The surface that the binder covers is a patch of β-strands and adjoining loops on the C-type lysozyme inhibitor domain-containing protein of Metallibacterium scheffleri. It offers aromatic and aliphatic side chains alongside exposed backbone groups, and the 91-residue minibinder meets it with helices 1 and 4. Every structure and binding outcome here comes from computation, not experiment.

Target sequence: MRVDWADNRCAAQTGVGTAKFIWQVAQPVKGSTELYVRSPPGPQTLFAAGGQQGSAVTGAWVQAGQEFTLRTHDGRELAIVRMRYTPCQ

Starting binder: MSKERAKRYAREILALVSELMRRELDGGRLDEREFRRHYRYFRRFIRRVRIDEEDARRYLAFLEEAYRSGDAFELLHHVQEYAFIVLAALQ

This is the structural model for those sequences.
């Protein structure tokens, strides 16, 4: 799963930003692929879905420490990304 | 409304949205009465949890447009976005 977190995710001013997630599963998928978001220690929430491939874009609420988990419909974890701020240039 | 109550409200909204999105994935669709009931519930959430007046106004408009077009996925997406905005702001 590839993640592109927008430039405003630089930590200096707001602490929030937008993110784009793109995924393509190498192995055949029998059902949906599902992208979940969690703000630890909170529960996971279904955010987006796809199939063999998918994408999702967030609003300006993504913060460092939030965790995005890609799963198959039957619950197999495919990828996990924990959001981290990039240094401001 | 207290900060903790607003956060709890937003988390309840997210749990419901997650459940409804799963129903959409499983081929289940909301009938018209359910769709209207959820729209009113989500609208009340945004009206009651106005962390920023401009955001509340925008997301109420997004919600109404999704409702008028009959787009269940967009309705769920917009209220989910607002719930996350609330949690980010009240952290």
């Amino acid at each position: 799963m590839r993640v592109d977190w927008a430039d405003n995710r630089c930590a200096a001013q707001t602490g929030v930003g937008t993110a784009k997630f793109i995924w393509q599963v190498a192995q055949p998928v029998k059902g949906s692929t599902e992208l979940y978001v969690r703000s630890p220690p909170g529960p996971q929430t279904l955010f987006a879905a796809g199939g063999q491939q998918g994408s999702a874009v967030t609003g300006a609420w993504v913060q460092a420490g939030q965790e995005f988990t890609l799963r198959t419909h039957d619950g197999r974890e495919l990828a996990i990304v924990r959001m981290r701020y990039t240094p401001c240039q | 409304m207290s900060k903790e109550r607003a956060k709890r409200y937003a988390r309840e909204i997210l749990a419901l949205v997650s459940e409804l999105m799963r129903r959409e994935l499983d081929g289940g669709r909301l009938d018209e009465r359910e769709f209207r009931r959820h729209y009113r519930y989500f609208r009340r959430f945004i009206r009651r949890v106005r962390i920023d007046e401009e955001d509340a106004r925008r997301y109420l408009a997004f919600l109404e447009e999704a409702y008028r077009s009959g787009d269940a996925f967009e309705l769920l997406h917009h209220v989910q976005e607002y719930a996350f905005i609330v949690l980010a702001a009240l952290q």

Each step alters the binder and compares it with the reference, the best design so far.

## Step 1: positions 14, 18 and 80

With leucine 14 to asparagine, serine 18 to histidine and glutamine 80 to valine, predicted affinity decreases sharply. No reliable complex emerges. In the reference, Leu14 grazes target Thr45, while Ser18 and Gln80 both hydrogen-bond to the backbone of target Leu46. Valine's side chain cannot make such a bond, though its share of the loss is unknown.

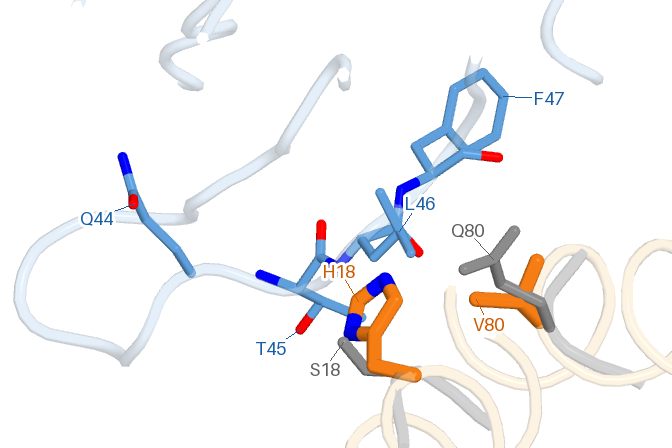
Serine 18 to histidine and glutamine 80 to valine on the reference pose near target Thr45, Leu46 and Phe47, with old side chains gray, new ones orange and target residues blue. The close-ups each come from a single predicted structure, whose polar contacts are dashed; the text follows the consensus of the predictions, so the two can differ.

## Step 2: position 25

Leucine 25 to serine causes a large decrease in predicted affinity. The leucine, on helix 1, rests against target Glu34 and Ala49. Small, polar serine probably cannot replace that nonpolar contact, and the binder finds no dependable placement.

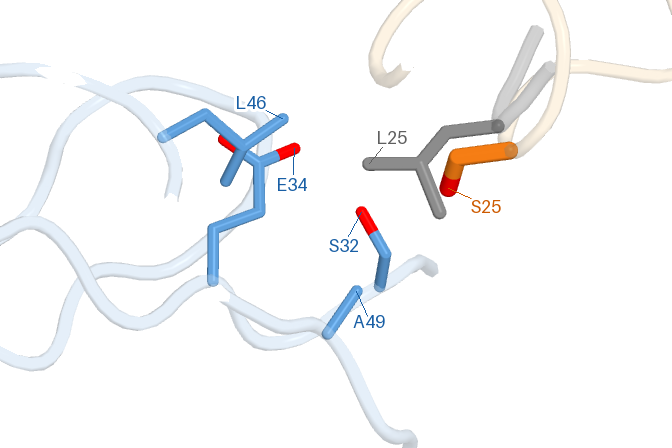
Leucine 25 to serine on the reference pose, near target Glu34 and Ala49.

## Step 3: positions 18, 84 and 85

Serine 18 to glycine, phenylalanine 84 to leucine and isoleucine 85 to valine together decrease predicted affinity greatly. The binding mode becomes uncertain. Ser18 loses its hydroxyl, and two helix 4 residues lying against target Trp61 shrink, so several losses could contribute.

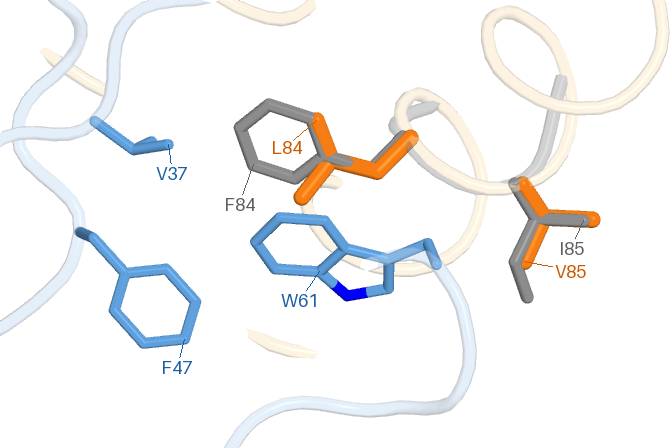
Phenylalanine 84 to leucine and isoleucine 85 to valine on the reference pose, near target Val37 and Trp61.

## Step 4: position 25

For leucine 25 to aspartate, predicted affinity decreases steeply. A carboxylate replaces the hydrocarbon beside target Glu34, and no credible pose results. Charge repulsion may contribute, but the similar outcome with serine points to lost nonpolar contact.

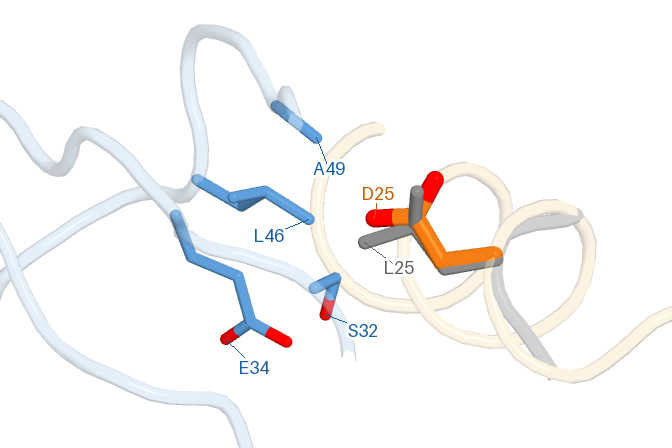
Leucine 25 to aspartate on the reference pose, near target Glu34 and Ala49.

## Step 5: positions 14, 18 and 77

Combining leucine 14 to phenylalanine, serine 18 to threonine and histidine 77 to tryptophan brings a large decrease in predicted affinity. Leu14 and His77 only brush target Thr45 and Val57, respectively. Larger rings, or threonine's extra methyl, might crowd the interface, but no trustworthy structure shows this.

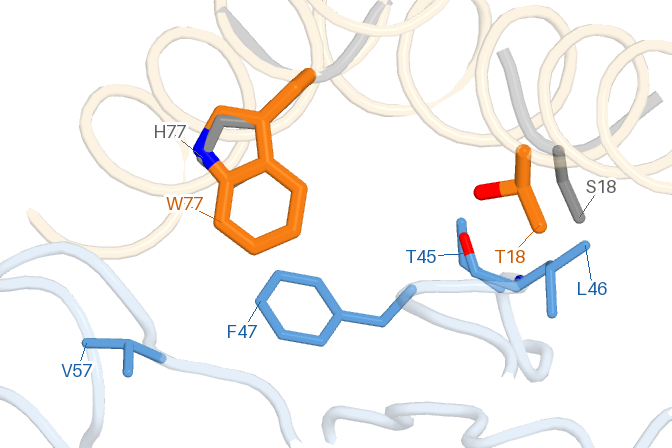
Histidine 77 to tryptophan and serine 18 to threonine on the reference pose, near target Thr45, Leu46 and Val57.

## Step 6: positions 22, 77 and 80

After arginine 22 to tryptophan, histidine 77 to alanine and glutamine 80 to phenylalanine, predicted affinity decreases markedly. The complex is poorly defined. Arg22 and His77 make only glancing contacts in the reference, whereas Gln80 lies against target Phe47 and bonds to the target backbone. Losing its amide is one possible cause.

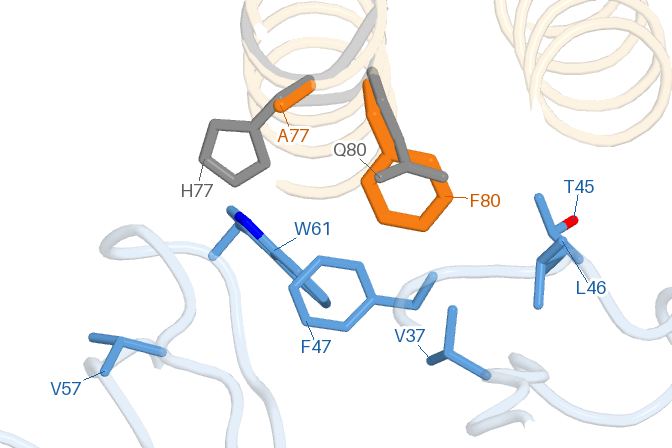
Glutamine 80 to phenylalanine and histidine 77 to alanine on the reference pose, near target Leu46, Phe47 and Val57.

## Step 7: positions 18, 81 and 88

Serine 18 to aspartate, glutamate 81 to aspartate and alanine 88 to tryptophan decrease predicted affinity severely. Glu81 hydrogen-bonds to target Trp61 and the Gly59 backbone, and Ala88 sits against the same tryptophan. New charge, shorter reach and added bulk could each explain the absence of a convincing pose.

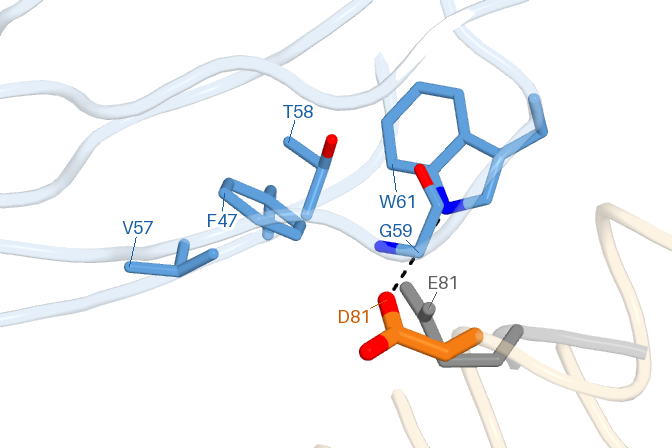
Glutamate 81 to aspartate, near target Gly59 and Trp61.

## Step 8: positions 84, 88 and 91

A large decrease in predicted affinity follows phenylalanine 84 to serine, alanine 88 to glutamine and glutamine 91 to glutamate. The binder has no settled position. These substitutions remove the ring lying on target Val37 and Trp61, put a polar group beside Trp61, and add charge to the partner of target Gln63.

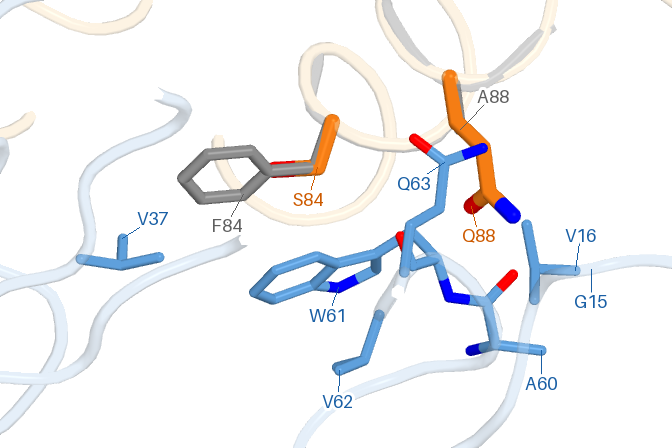
Phenylalanine 84 to serine and alanine 88 to glutamine on the reference pose, near target Val37, Trp61 and Gln63.

## Step 9: positions 14, 18 and 88

With leucine 14 to methionine, serine 18 to valine and alanine 88 to methionine, predicted affinity decreases greatly. The binder relocates: Val18 meets target Glu77 through Ile80, Met14 skims target Leu78, and Met88 lies against target Gln24. These contacts apparently compensate poorly for the original ones.

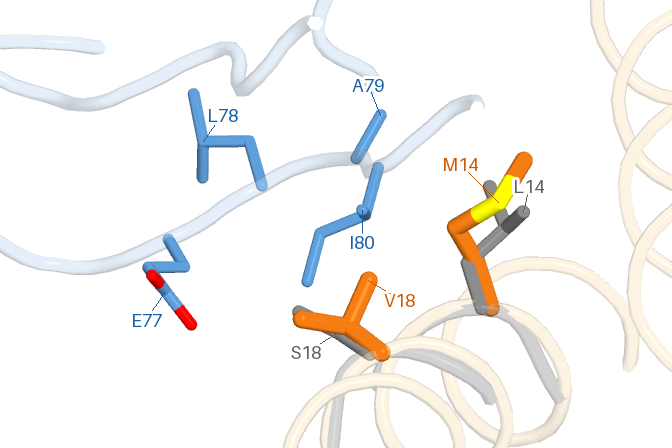
Serine 18 to valine and leucine 14 to methionine, with the old binder overlaid on the new pose near target Glu77 through Ile80.

## Step 10: positions 25, 84 and 88

Leucine 25 to phenylalanine, phenylalanine 84 to tyrosine and alanine 88 to valine decrease predicted affinity sharply. Each enlarges a side chain already touching the target, the last two at Trp61. Crowding is plausible, although the modelled complex is too uncertain to locate it.

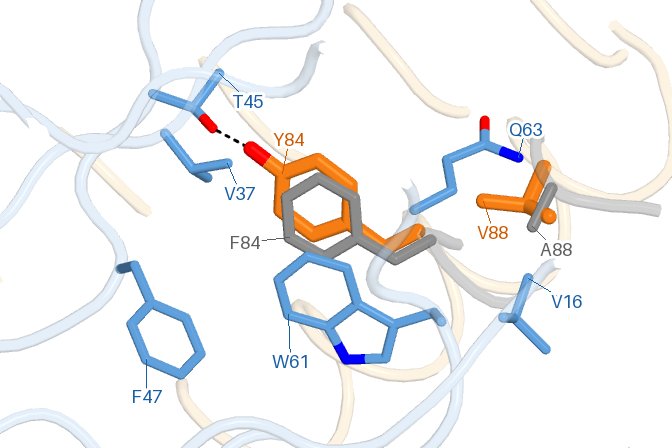
Phenylalanine 84 to tyrosine and alanine 88 to valine, near target Val37 and Trp61.

## Step 11: position 18

Serine 18 to histidine increases predicted affinity, and this variant becomes the reference. Histidine keeps the contact with target Thr45 and the hydrogen bond to the Leu46 backbone, and adds packing against target Tyr36 and Leu46. Its ring probably helps by combining a polar nitrogen with a broad face. The loss in step 1 therefore appears to involve the substitutions at 14 or 80.

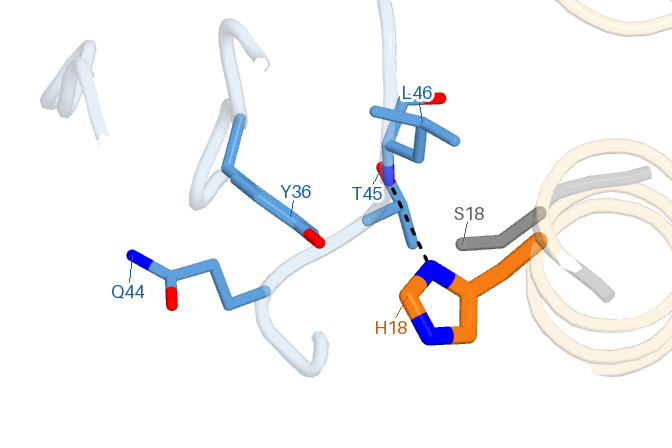
Serine 18 to histidine, near target Tyr36, Thr45 and Leu46.

## Step 12: positions 11, 85 and 88

Predicted affinity decreases steeply with arginine 11 to lysine, isoleucine 85 to proline and alanine 88 to methionine. No reliable pose remains. Arg11 has no lasting target contact, but the other two positions face target Trp61, where proline may distort helix 4 and methionine may be too long.

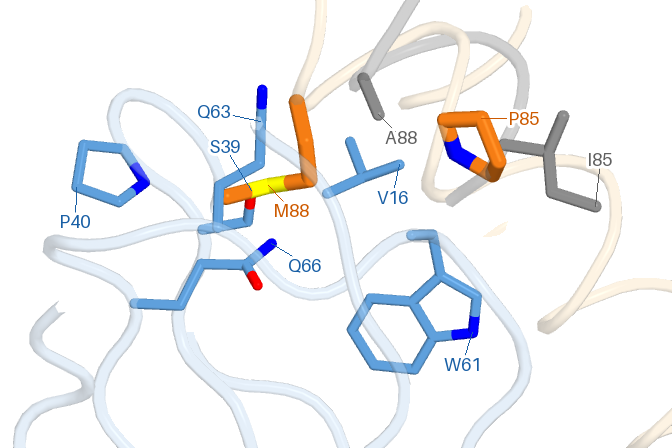
Alanine 88 to methionine and isoleucine 85 to proline on the reference pose, near target Trp61 and Gln63.

## Step 13: positions 21, 25 and 85

With methionine 21 to alanine, leucine 25 to valine and isoleucine 85 to glycine, predicted affinity increases. All three carry forward into the new reference. Ala21 and Val25 still pack against target Leu46, though position 25 gives up target Glu34 and Ala49. Gly85 only grazes target Trp61, and binder His77 loosens from target Phe47. These reduced contacts do not explain the gain, which cannot be assigned to one substitution. Smaller side chains may let the helices settle better.

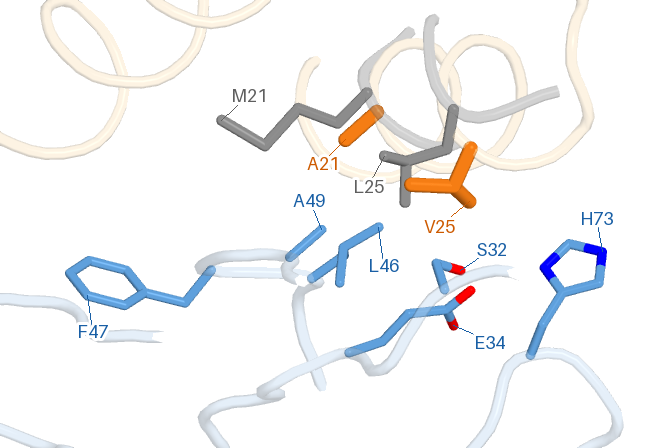
Leucine 25 to valine and methionine 21 to alanine, near target Glu34, Leu46 and Ala49.

## Step 14: positions 48, 81 and 91

Arginine 48 to glutamate, glutamate 81 to asparagine and glutamine 91 to serine leave predicted affinity essentially unchanged, so the reference stays. Position 48, on helix 2, makes no steady target contact. Asn81 preserves the hydrogen bonds to target Gly59 and Trp61, suggesting that charge is dispensable there, and trades packing on Trp61 for Phe47. Ser91 loses the bond to target Gln63, perhaps offset by new packing from binder Phe73 and His77.

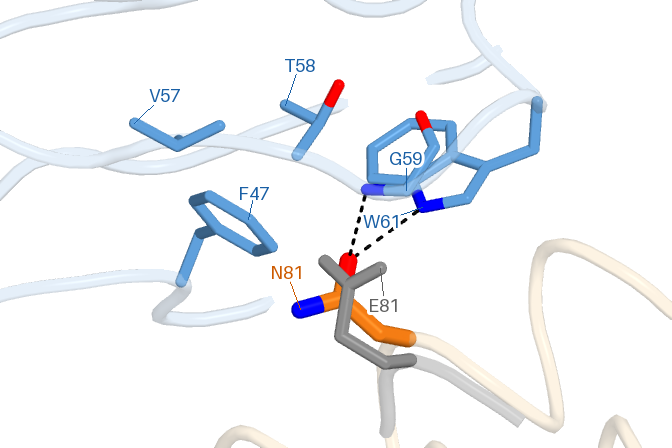
Glutamate 81 to asparagine, near target Phe47, Gly59 and Trp61.

## Step 15: positions 22, 73 and 81

Arginine 22 to histidine, phenylalanine 73 to valine and glutamate 81 to threonine produce a large decrease in predicted affinity. In the current reference, Arg22 forms a salt bridge with target Glu34 and hydrogen-bonds to target Tyr36, while Phe73 brushes target Ala49. Histidine is unlikely to keep that bridge, and threonine may miss Glu81's partners. Without a dependable structure, the effects remain entangled.

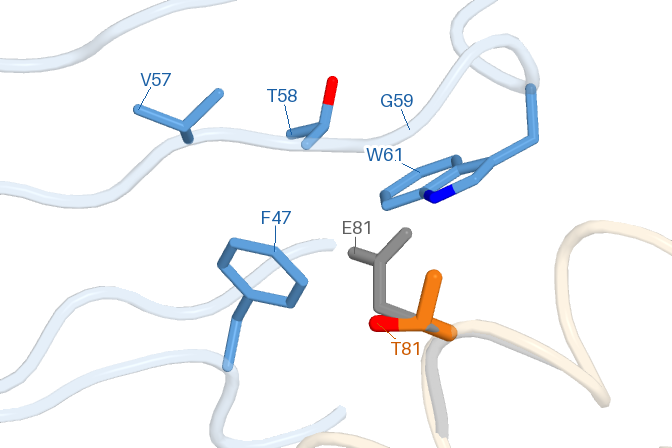
Glutamate 81 to threonine on the reference pose, near target Gly59 and Trp61.

## Step 16: position 77

On changing histidine 77 to glutamine, predicted affinity decreases severely. The binder loses its defined placement, although His77 touches target Phe47 and Val57 only lightly. Such faint contacts do not account for so large an effect.

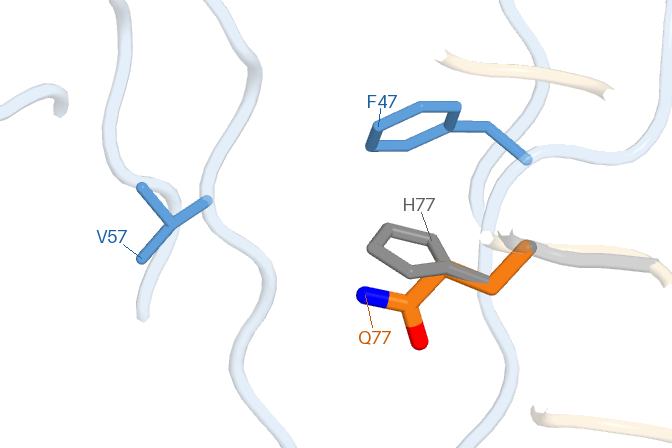
Histidine 77 to glutamine on the reference pose, near target Phe47 and Val57.

## Step 17: position 81

Glutamate 81 to arginine decreases predicted affinity greatly. No credible complex forms. Glutamate and asparagine both offer a side-chain oxygen to accept hydrogen bonds near target Gly59 and Trp61. Arginine is a long, positive donor and probably cannot fill that role.

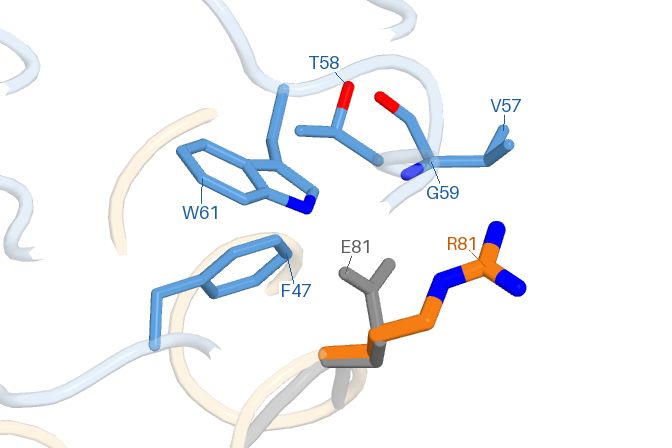
Glutamate 81 to arginine on the reference pose, near target Gly59 and Trp61.

## What the target wants

The best design comes from step 13 and carries His18, Ala21, Val25 and Gly85. Its modelled interface is well defined, and its predicted affinity is far above that of the starting binder.

Final binder: MSKERAKRYAREILALVHELARREVDGGRLDEREFRRHYRYFRRFIRRVRIDEEDARRYLAFLEEAYRSGDAFELLHHVQEYAFGVLAALQ

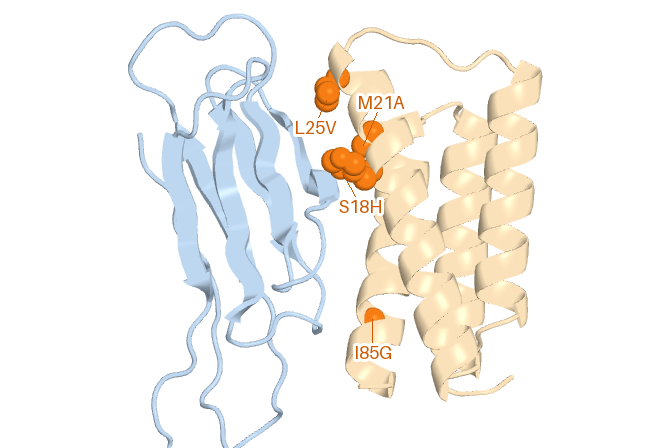
The final complex, with the target pale blue, the binder pale orange and side chains that differ from the start as orange spheres.

On helix 1, the predictions favor histidine at 18, bonded to the backbone of target Leu46, and compact nonpolar residues at 21 and 25 against that leucine. Arg22 pairs with target Glu34 and Tyr36, and Asp26 bonds to target His73, though neither is tested alone.

On helix 4, they favor keeping His77 and a hydrogen-bond acceptor such as glutamate or asparagine at 81. Gln80 supplies another bond to the target backbone, while Phe84 and a small Ala88 cover target Trp61, although the evidence for these three comes from combined substitutions. Position 85 needs no bulk in this design, and the bond from Gln91 to target Gln63 appears replaceable.

The predictions argue most directly against serine or aspartate at 25, glutamine at 77 and arginine at 81, and more tentatively against added bulk beside target Trp61.